The surface that the binder covered on the target, a DNA-binding MarR family transcriptional regulator, was largely helical, with nonpolar side chains lying beside several charged ones. The binder was an antibody Fv, varied in steps that were each applied to the best design so far and compared with it. All structures were computed, and every effect on binding is a prediction rather than a measurement.

Target sequence: MSDFDHTQIDDLIHSRIRLAVIAVLAGVDKAEFTFIRDRVKTTDGNLSTHLRKLEGRRYVAIEKRFDGRKPVTEVSLTDSGREAFERYLAHLESMLGAAQGRGQS

Starting design: VH: QVQLVQSGAEVKKPGASVKVSCKAFGYTDTDYDMHWVRQAPGQGLEWVGWINIAEGEINYAQKFQGRVTMTRDTSISTAYMELSRLRSDDTAVYYCAREAPYSFAMDIWGQGTMVTVSS VL: DIQMTQSPSSVSASVGDRVTIACRASESILIFFNWYQQRPGKAPQLLIYAAKYLQSGVPSRFSGSGSGTDFTLTINSLQPEDFATYYCQQDFFLPLTFGGGTKLEIK

Folding the sequences together gives this model.
């Protein structure tokens, strides 16, 4: 019952930028920071801020490695992040259906 | 009554700037994000950008990056869009539109502001 | 950017007719898809959100369907006030993008 309260929608995912980031990551095993930045059409600073928020709830994993002497930042969606995204979509559709009076309760 | 009221029509010369205002009535503006959408005469709708009213986060369509600035003043429930270095192909009606928090859809639109740029 | 291809670009129909408008996204947008109505000289108005849910105050003769890439707006029993241009729109990825519009003319 409380799962369908709109105040309990996953607000970490319910953001245009973070939703787009998660959607990109859900389609790949991992992605470089610059690939994500370019796909979601944002800046380095803005993307970094949003990735740290996602990492803080362990929805993404951020790995820094070296390709020779060049640092590369790679990002992947964790199992927890993937499960959270699936729950978010189901919860959103339930809330939208409830607003129409035909929601899945 | 929920509505968005925009500033009046503007006539500008190429190279000038325009700042359009959008005042929210009948709801708490910090609970909703705002889009700006334009429509050239006889043409379709084109997304200009978005602003989070509560926190001020912005995202602009790439073609406007560097020329557009979106701001807000929550003390008077007003959002702004400023477009600089105007060109004749910026002639359009500019709309503000509120984003519904759960669907992301633009559920309330302002009446539009005609901006005419004559060369 | 996600391209929204809307068809037809215009349609002429009579009061009482059933009209169907199609919109196709260049890649999957799940259900993050909306329809807007714009009457001549007016601002657009939200008609359908999340592919199939009617906005408050929208008559039940309007319906939406689809998910993924293919979406449809249907108007049953067309009324004189339905003379307008209809736009589809995706809100899954930035930049938000609209279809080219379908002008519905009622004789």
């Amino acid at each position: 019952m409380s799962d369908f309260d709109h105040t309990q929608i996953d607000d970490l995912i319910h953001s245009r930028i973070r939703l787009a980031v998660i959607a990109v990551l859900a389609g790949v095993d991992k992605a470089e920071f610059t690939f994500i930045r370019d796909r979601v059409k944002t800046t380095d600073g803005n993307l970094s801020t949003h990735l740290r928020k996602l990492e803080g709830r362990r929805y993404v994993a951020i790995e820094k490695r070296f390709d020779g002497r060049k640092p590369v930042t790679e990002v992947s969606l964790t199992d927890s992040g993937r499960e959270a995204f699936e729950r978010y979509l189901a919860h959103l559709e339930s809330m939208l259906g409830a607003a129409q009076g035909r929601g899945q309760s | 009554q929920v509505q968005l009221v925009q500033s009046g029509a503007e006539v500008k010369k190429p190279g000038a700037s325009v700042k359009v205002s959008c005042k929210a009535f009948g709801y708490t503006d910090t609970d909703y994000d705002m889009h700006w959408v334009r429509q050239a005469p006889g043409q379709g709708l084109e997304w200009v950008g978005w602003i989070n009213i509560a926190e001020g986060e912005i995202n602009y369509a790439q073609k406007f990056q560097g020329r557009v600035t979106m701001t807000r003043d929550t003390s008077i429930s007003t959002a702004y869009m400023e477009l600089s270095r105007l060109r004749s192909d910026d002639t359009a009606v500019y709309y503000c539109a509120r984003e519904a928090p759960y669907s992301f859809a633009m559920d309330i639109w302002g009446q539009g502001t005609m901006v005419t740029v004559s060369s | 950017d996600i391209q929204m291809t809307q068809s037809p670009s215009s349609v002429s129909a009579s009061v009482g007719d059933r009209v169907t408008i199609a919109c196709r996204a260049s890649e999957s947008i799940l259900i993050f898809f909306n329809w807007y109505q714009q009457r001549p000289g007016k601002a657009p108005q939200l008609l359908i959100y999340a592919a199939k849910y009617l906005q408050s105050g929208v008559p039940s003769r309007f319906s939406g369907s689809g998910s993924g890439t293919d979406f449809t707006l249907t108007i049953n029993s067309l009324q004189p006030e339905d003379f307008a241009t209809y736009y589809c729109q995706q809100d899954f990825f930035l930049p938000l993008t609209f279809g080219g519009g379908t002008k519905l003319e009622i004789k």

Binder residues are marked HC (heavy chain) or LC (light chain), and unmarked residues belong to the target. Numbering runs sequentially along each chain.

The first step was LC Asp91Ser in CDR-L3, where the aspartate's backbone formed a hydrogen bond to Arg16. The replacement left the predicted hold on the target tighter and was kept. Serine preserved the bond, and HC Tyr102 gained contact with target Leu92. Since HC Glu99 already paired with Arg16, a second carboxylate may have cost more to desolvate than it returned.

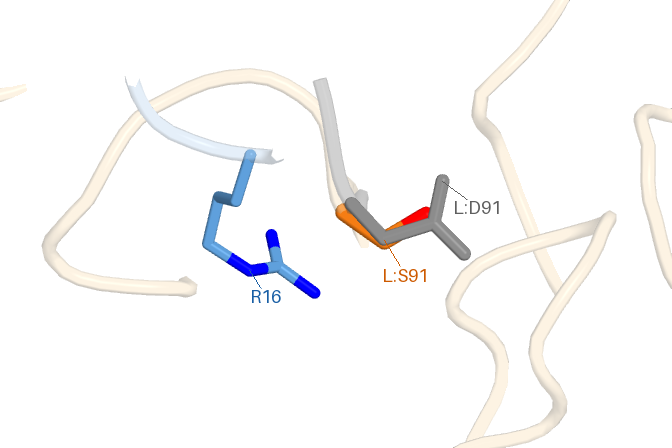
LC Asp91Ser is shown beside Arg16, with the old side chain gray, the new one orange and the target blue. Each close-up shows one of several predicted models, with close polar atoms joined by dashes; the description keeps to bonds found in a majority of the models.

HC Tyr102Leu altered a CDR-H3 residue that rested against target His14, Leu92 and Met95. Here the replacement raised predicted binding, and it was carried forward. The leucine met target Leu92, Met95 and Leu96, although HC Asn59 lost its bond to the Lys41 backbone and HC Phe104 its contact with Leu19. An aliphatic side chain probably suited this nonpolar helical face better than a phenol.

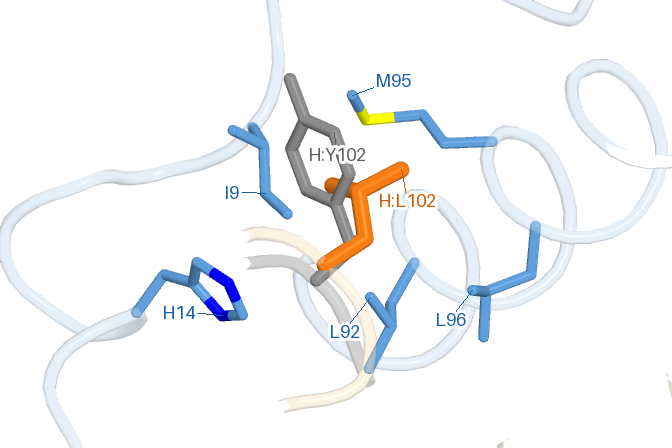
HC Tyr102Leu is shown with target His14, Leu92, Met95 and Leu96.

The next step, HC Tyr32His/LC Phe92Leu, combined a CDR-H1 position lacking stable target contact with a CDR-L3 ring lying on Leu19 and Ala23. In modelled binding the variant was improved, and both replacements were retained. The histidine made no lasting contact, the leucine kept both partners, and HC Phe104 regained Leu19. A smaller side chain may have eased packing around Leu19, but neither replacement was tested alone.

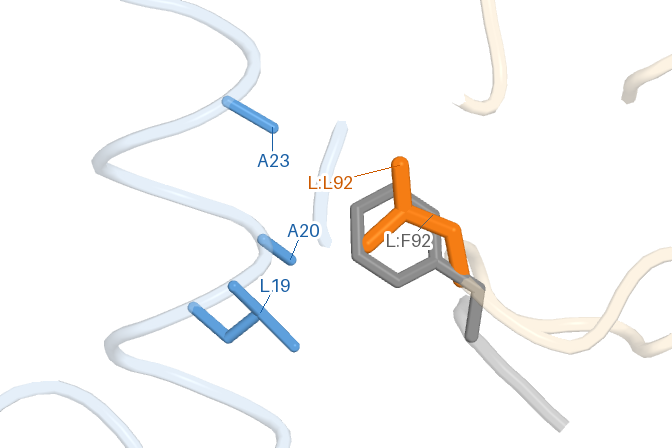
LC Phe92Leu is shown with Leu19, Ala20 and Ala23.

LC Glu27Trp/Gln55Thr changed a CDR-L1 glutamate that formed a salt bridge with Arg39 and a CDR-L2 glutamine with no consistent partner. With this pair, the binder was predicted to bind just as tightly, and neither was kept. Tryptophan lay against Arg39, while LC Tyr49 and LC Ser56 reached the target's C-terminal residues. These contacts may only have offset the lost charge pair.

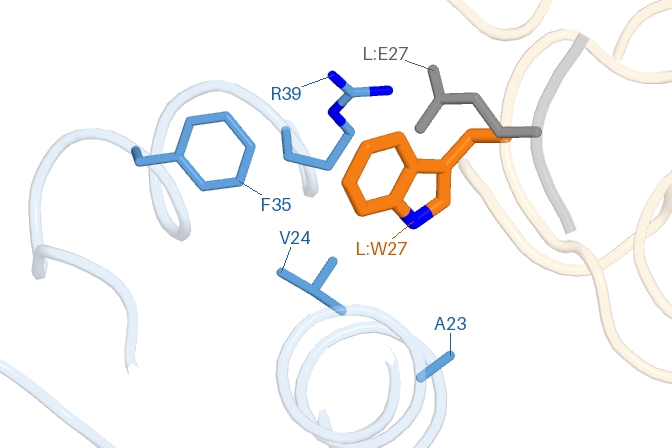
LC Glu27Trp is shown with Ala23, Val24, Phe35 and Arg39.

HC Pro101Lys concerned a CDR-H3 proline that bonded to His14 through its backbone. With lysine in place, the binder was expected to match the best design so far, so proline stayed. The bond persisted and HC Trp50 settled against Arg16, but the lysine side chain found no partner, which may explain the neutral result.

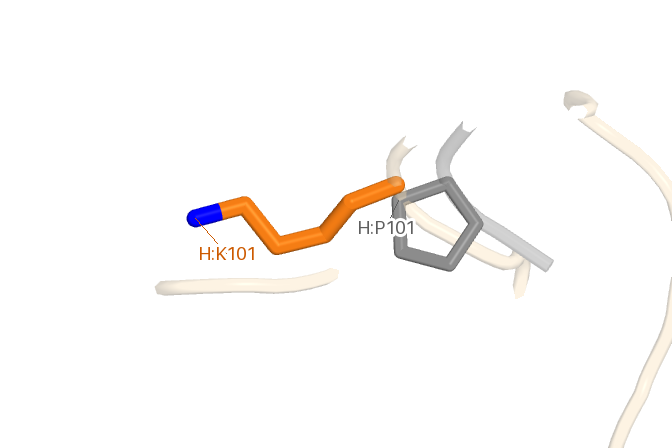
HC Pro101Lys is shown with no target residue near enough to be drawn.

LC Leu54Tyr replaced a CDR-L2 leucine that only grazed Gln100. It left the computed hold as it was and was set aside. The tyrosine leaned on Gln100 and bonded to it through its own backbone. Contacts with a flexible polar side chain often compete with water, and these presumably added little.

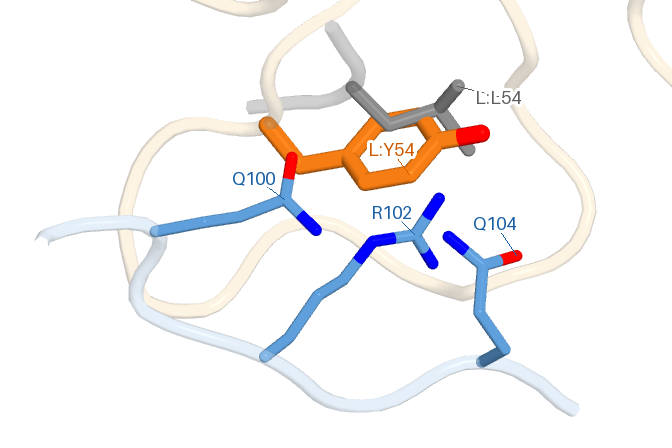
LC Leu54Tyr is shown with Gln100, Arg102 and Gln104.

In HC Tyr27Arg/LC Leu92Ile, the CDR-H1 tyrosine had no sustained contact, whereas the leucine touched Leu19 and Ala23. Here the pair kept predicted binding steady and was not adopted. Arginine likewise found no partner, isoleucine touched Leu19 and Ala20, and LC Lys52 formed a salt bridge with Glu93. The patch seemed to accept either aliphatic isomer.

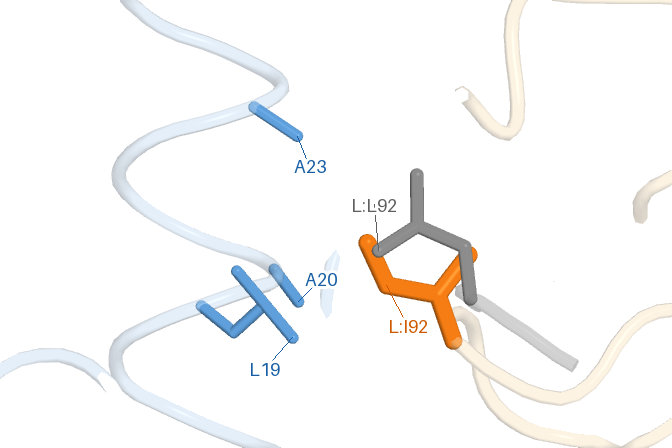
LC Leu92Ile is shown with Leu19, Ala20 and Ala23.

HC Ser103Thr/Phe104Tyr changed neighbors in CDR-H3, a serine that brushed target Leu96 and a phenylalanine seated against His14, Arg16 and Leu19. In computed binding the variant was unchanged, and it went no further. Threonine made fuller contact with target Leu96, while tyrosine kept the ring's partners and bonded to the backbone of Ser15 and Arg16. Those bonds may merely have repaid the cost of burying a hydroxyl.

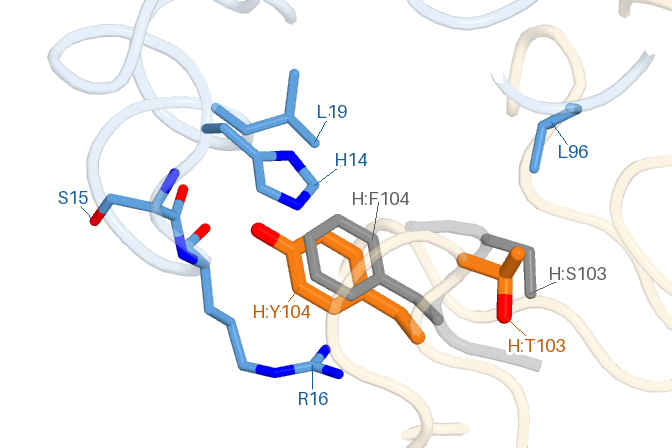
HC Ser103Thr/Phe104Tyr is shown with target His14, Ser15, Arg16, Leu19 and Leu96.

LC Glu27Met returned to the glutamate paired with Arg39. With methionine, the modelled binder bound just as tightly, and glutamate was retained. Methionine lay along Arg39, and the LC Lys52 bridge to Glu93 appeared again. As with tryptophan, nonpolar contact with the arginine seemed able to stand in for charge pairing.

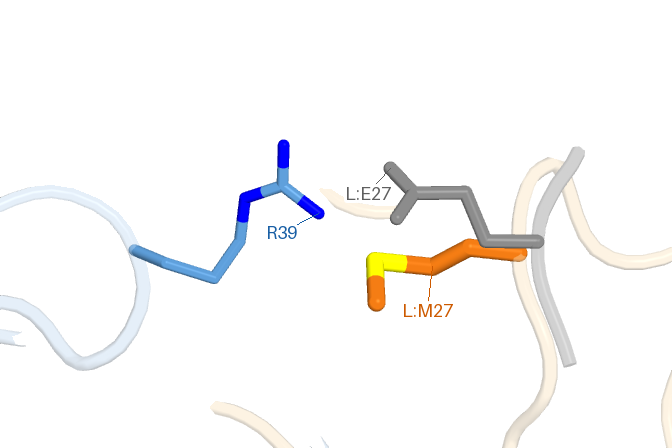
LC Glu27Met is shown beside Arg39.

HC Phe104Gln/LC Phe93Ser exchanged two rings, the first on His14, Arg16 and Leu19 and the second, in CDR-L3, on Ala20, Val24 and Arg39. With both replacements in place, the binder was predicted to underperform the best design so far, and they were dropped. Glutamine kept His14 and Arg16 but lost Leu19, and serine held no stable contact. Lost nonpolar packing at either site probably outweighed new contacts by HC Trp50 and HC Glu57.

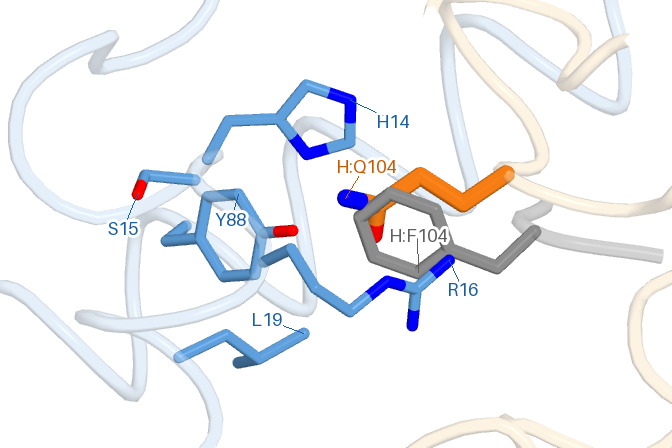
HC Phe104Gln is shown with His14, Arg16, Leu19 and Tyr88.

LC Leu92Val/Phe93Gln altered the leucine on Leu19 and Ala23 together with the ring on Ala20, Val24 and Arg39. The pair left the predicted hold looser and was rejected. Valine only skimmed Arg16 and Leu19, and glutamine scarcely reached Arg16 and Arg39. A shorter side chain beside a polar one apparently left this helix poorly covered, although their effects could not be separated.

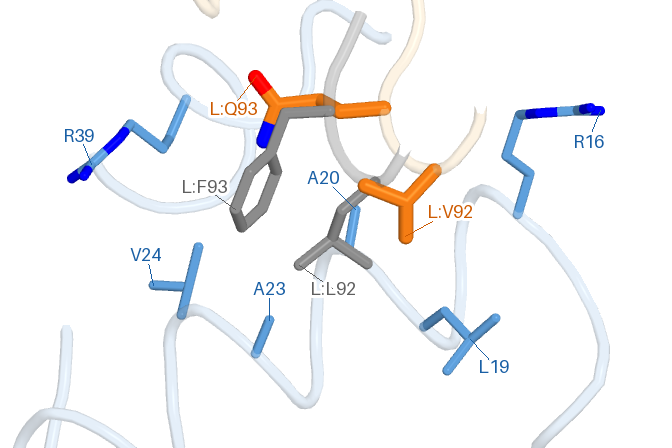
LC Leu92Val/Phe93Gln is shown with Arg16, Leu19, Ala20, Ala23, Val24 and Arg39.

LC Phe93Met then changed only the ring on Ala20, Val24 and Arg39. Here the replacement kept modelled binding steady, and phenylalanine stayed. Methionine preserved those contacts, while HC Trp50 gained Arg16 and LC Leu30 gained Leu89. Set beside serine and glutamine, this suggested that nonpolar bulk mattered more than aromaticity.

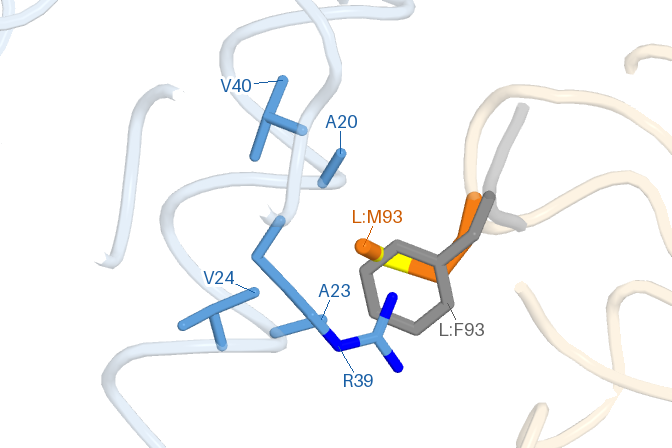
LC Phe93Met is shown with Ala20, Ala23, Val24, Arg39 and Val40.

HC Gly26Asp/LC Tyr53Asn involved a CDR-H1 glycine without a regular partner and a CDR-L2 tyrosine lying over target Leu96 and Gly97. In predicted binding the variant was unchanged, and it was not kept. Aspartate made no lasting contact, asparagine only brushed the helix, and HC Trp50 met Arg16. The tyrosine's packing therefore seemed dispensable, at least in this combination.

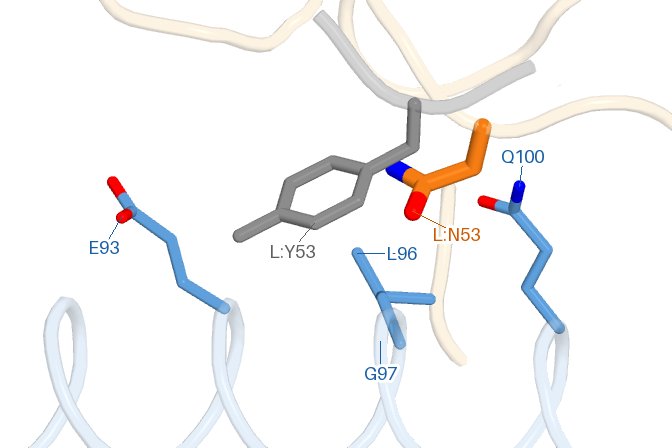
LC Tyr53Asn is shown with target Glu93, Leu96, Gly97 and Gln100.

HC His35Asp replaced a CDR-H1 histidine in marginal contact with Arg16. With aspartate, the binder was computed to bind just as tightly, so histidine remained. The aspartate did not engage the target, although LC Lys52 again paired with Glu93. The new side chain was perhaps too short to reach Arg16.

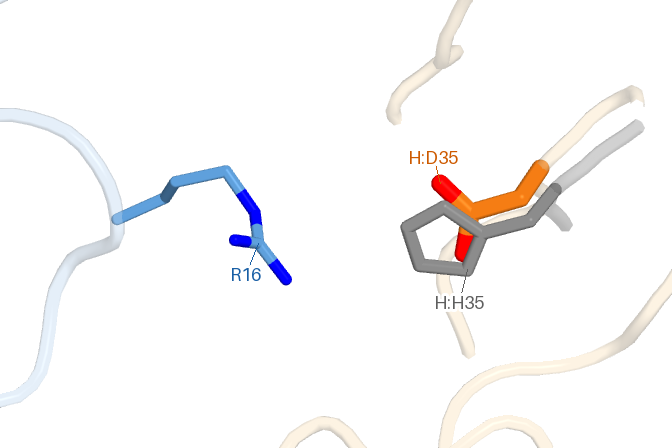
HC His35Asp is shown with Arg16.

HC Ile53Pro/Pro101Glu changed a CDR-H2 isoleucine with no persistent contact and the proline whose backbone bonded to His14. With both in place, the binder was predicted to outbind the best design so far, and both were kept. The new proline stayed off the target, and glutamate preserved the backbone bond. Elsewhere, HC Trp50 met Arg16, HC Glu57 bonded to His50, and LC Lys52 paired with Glu93. Each of these contacts had appeared before without a gain, so none explained the result alone. Altered loop conformations may have contributed.

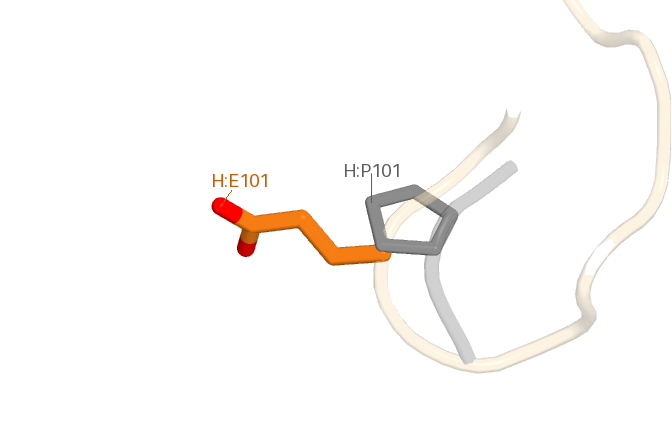
HC Pro101Glu is shown with no target residue close enough to appear.

This variant was the best overall, carrying HC Tyr32His/Ile53Pro/Pro101Glu/Tyr102Leu and LC Asp91Ser/Phe92Leu. Its predicted binding was far better than that of the starting design, and its interface was modelled with confidence.

Final design: VH: QVQLVQSGAEVKKPGASVKVSCKAFGYTDTDHDMHWVRQAPGQGLEWVGWINPAEGEINYAQKFQGRVTMTRDTSISTAYMELSRLRSDDTAVYYCAREAELSFAMDIWGQGTMVTVSS VL: DIQMTQSPSSVSASVGDRVTIACRASESILIFFNWYQQRPGKAPQLLIYAAKYLQSGVPSRFSGSGSGTDFTLTINSLQPEDFATYYCQQSLFLPLTFGGGTKLEIK

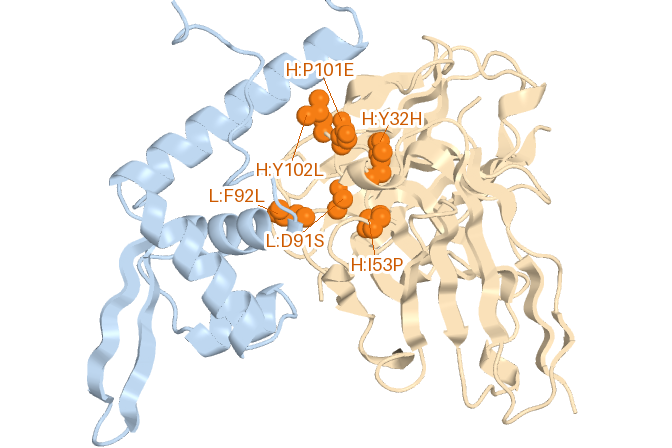
The whole final complex is shown with the target pale blue, the binder pale orange and the side chains that differ from the start as orange spheres.

Taken together, the predictions favored nonpolar coverage of two helical patches by CDR-H3 and CDR-L3. Leucine was preferred to tyrosine at HC 102, against target Leu92, Met95 and Leu96. Along the helix from Leu19 to Val24, leucine or isoleucine served at LC 92, and phenylalanine or methionine at LC 93. Around Arg16, the favored arrangement held an aromatic ring at HC 104, serine in preference to aspartate at LC 91, and a salt bridge from HC Glu99, which was never varied. HC Pro53 and HC Glu101 were supported only as a pair, and different contacts at LC 27 or LC 54 brought no predicted gain. What the predictions chiefly warned against was shortening the nonpolar side chains at LC 92, LC 93 and HC 104 or making them polar, at least in combination.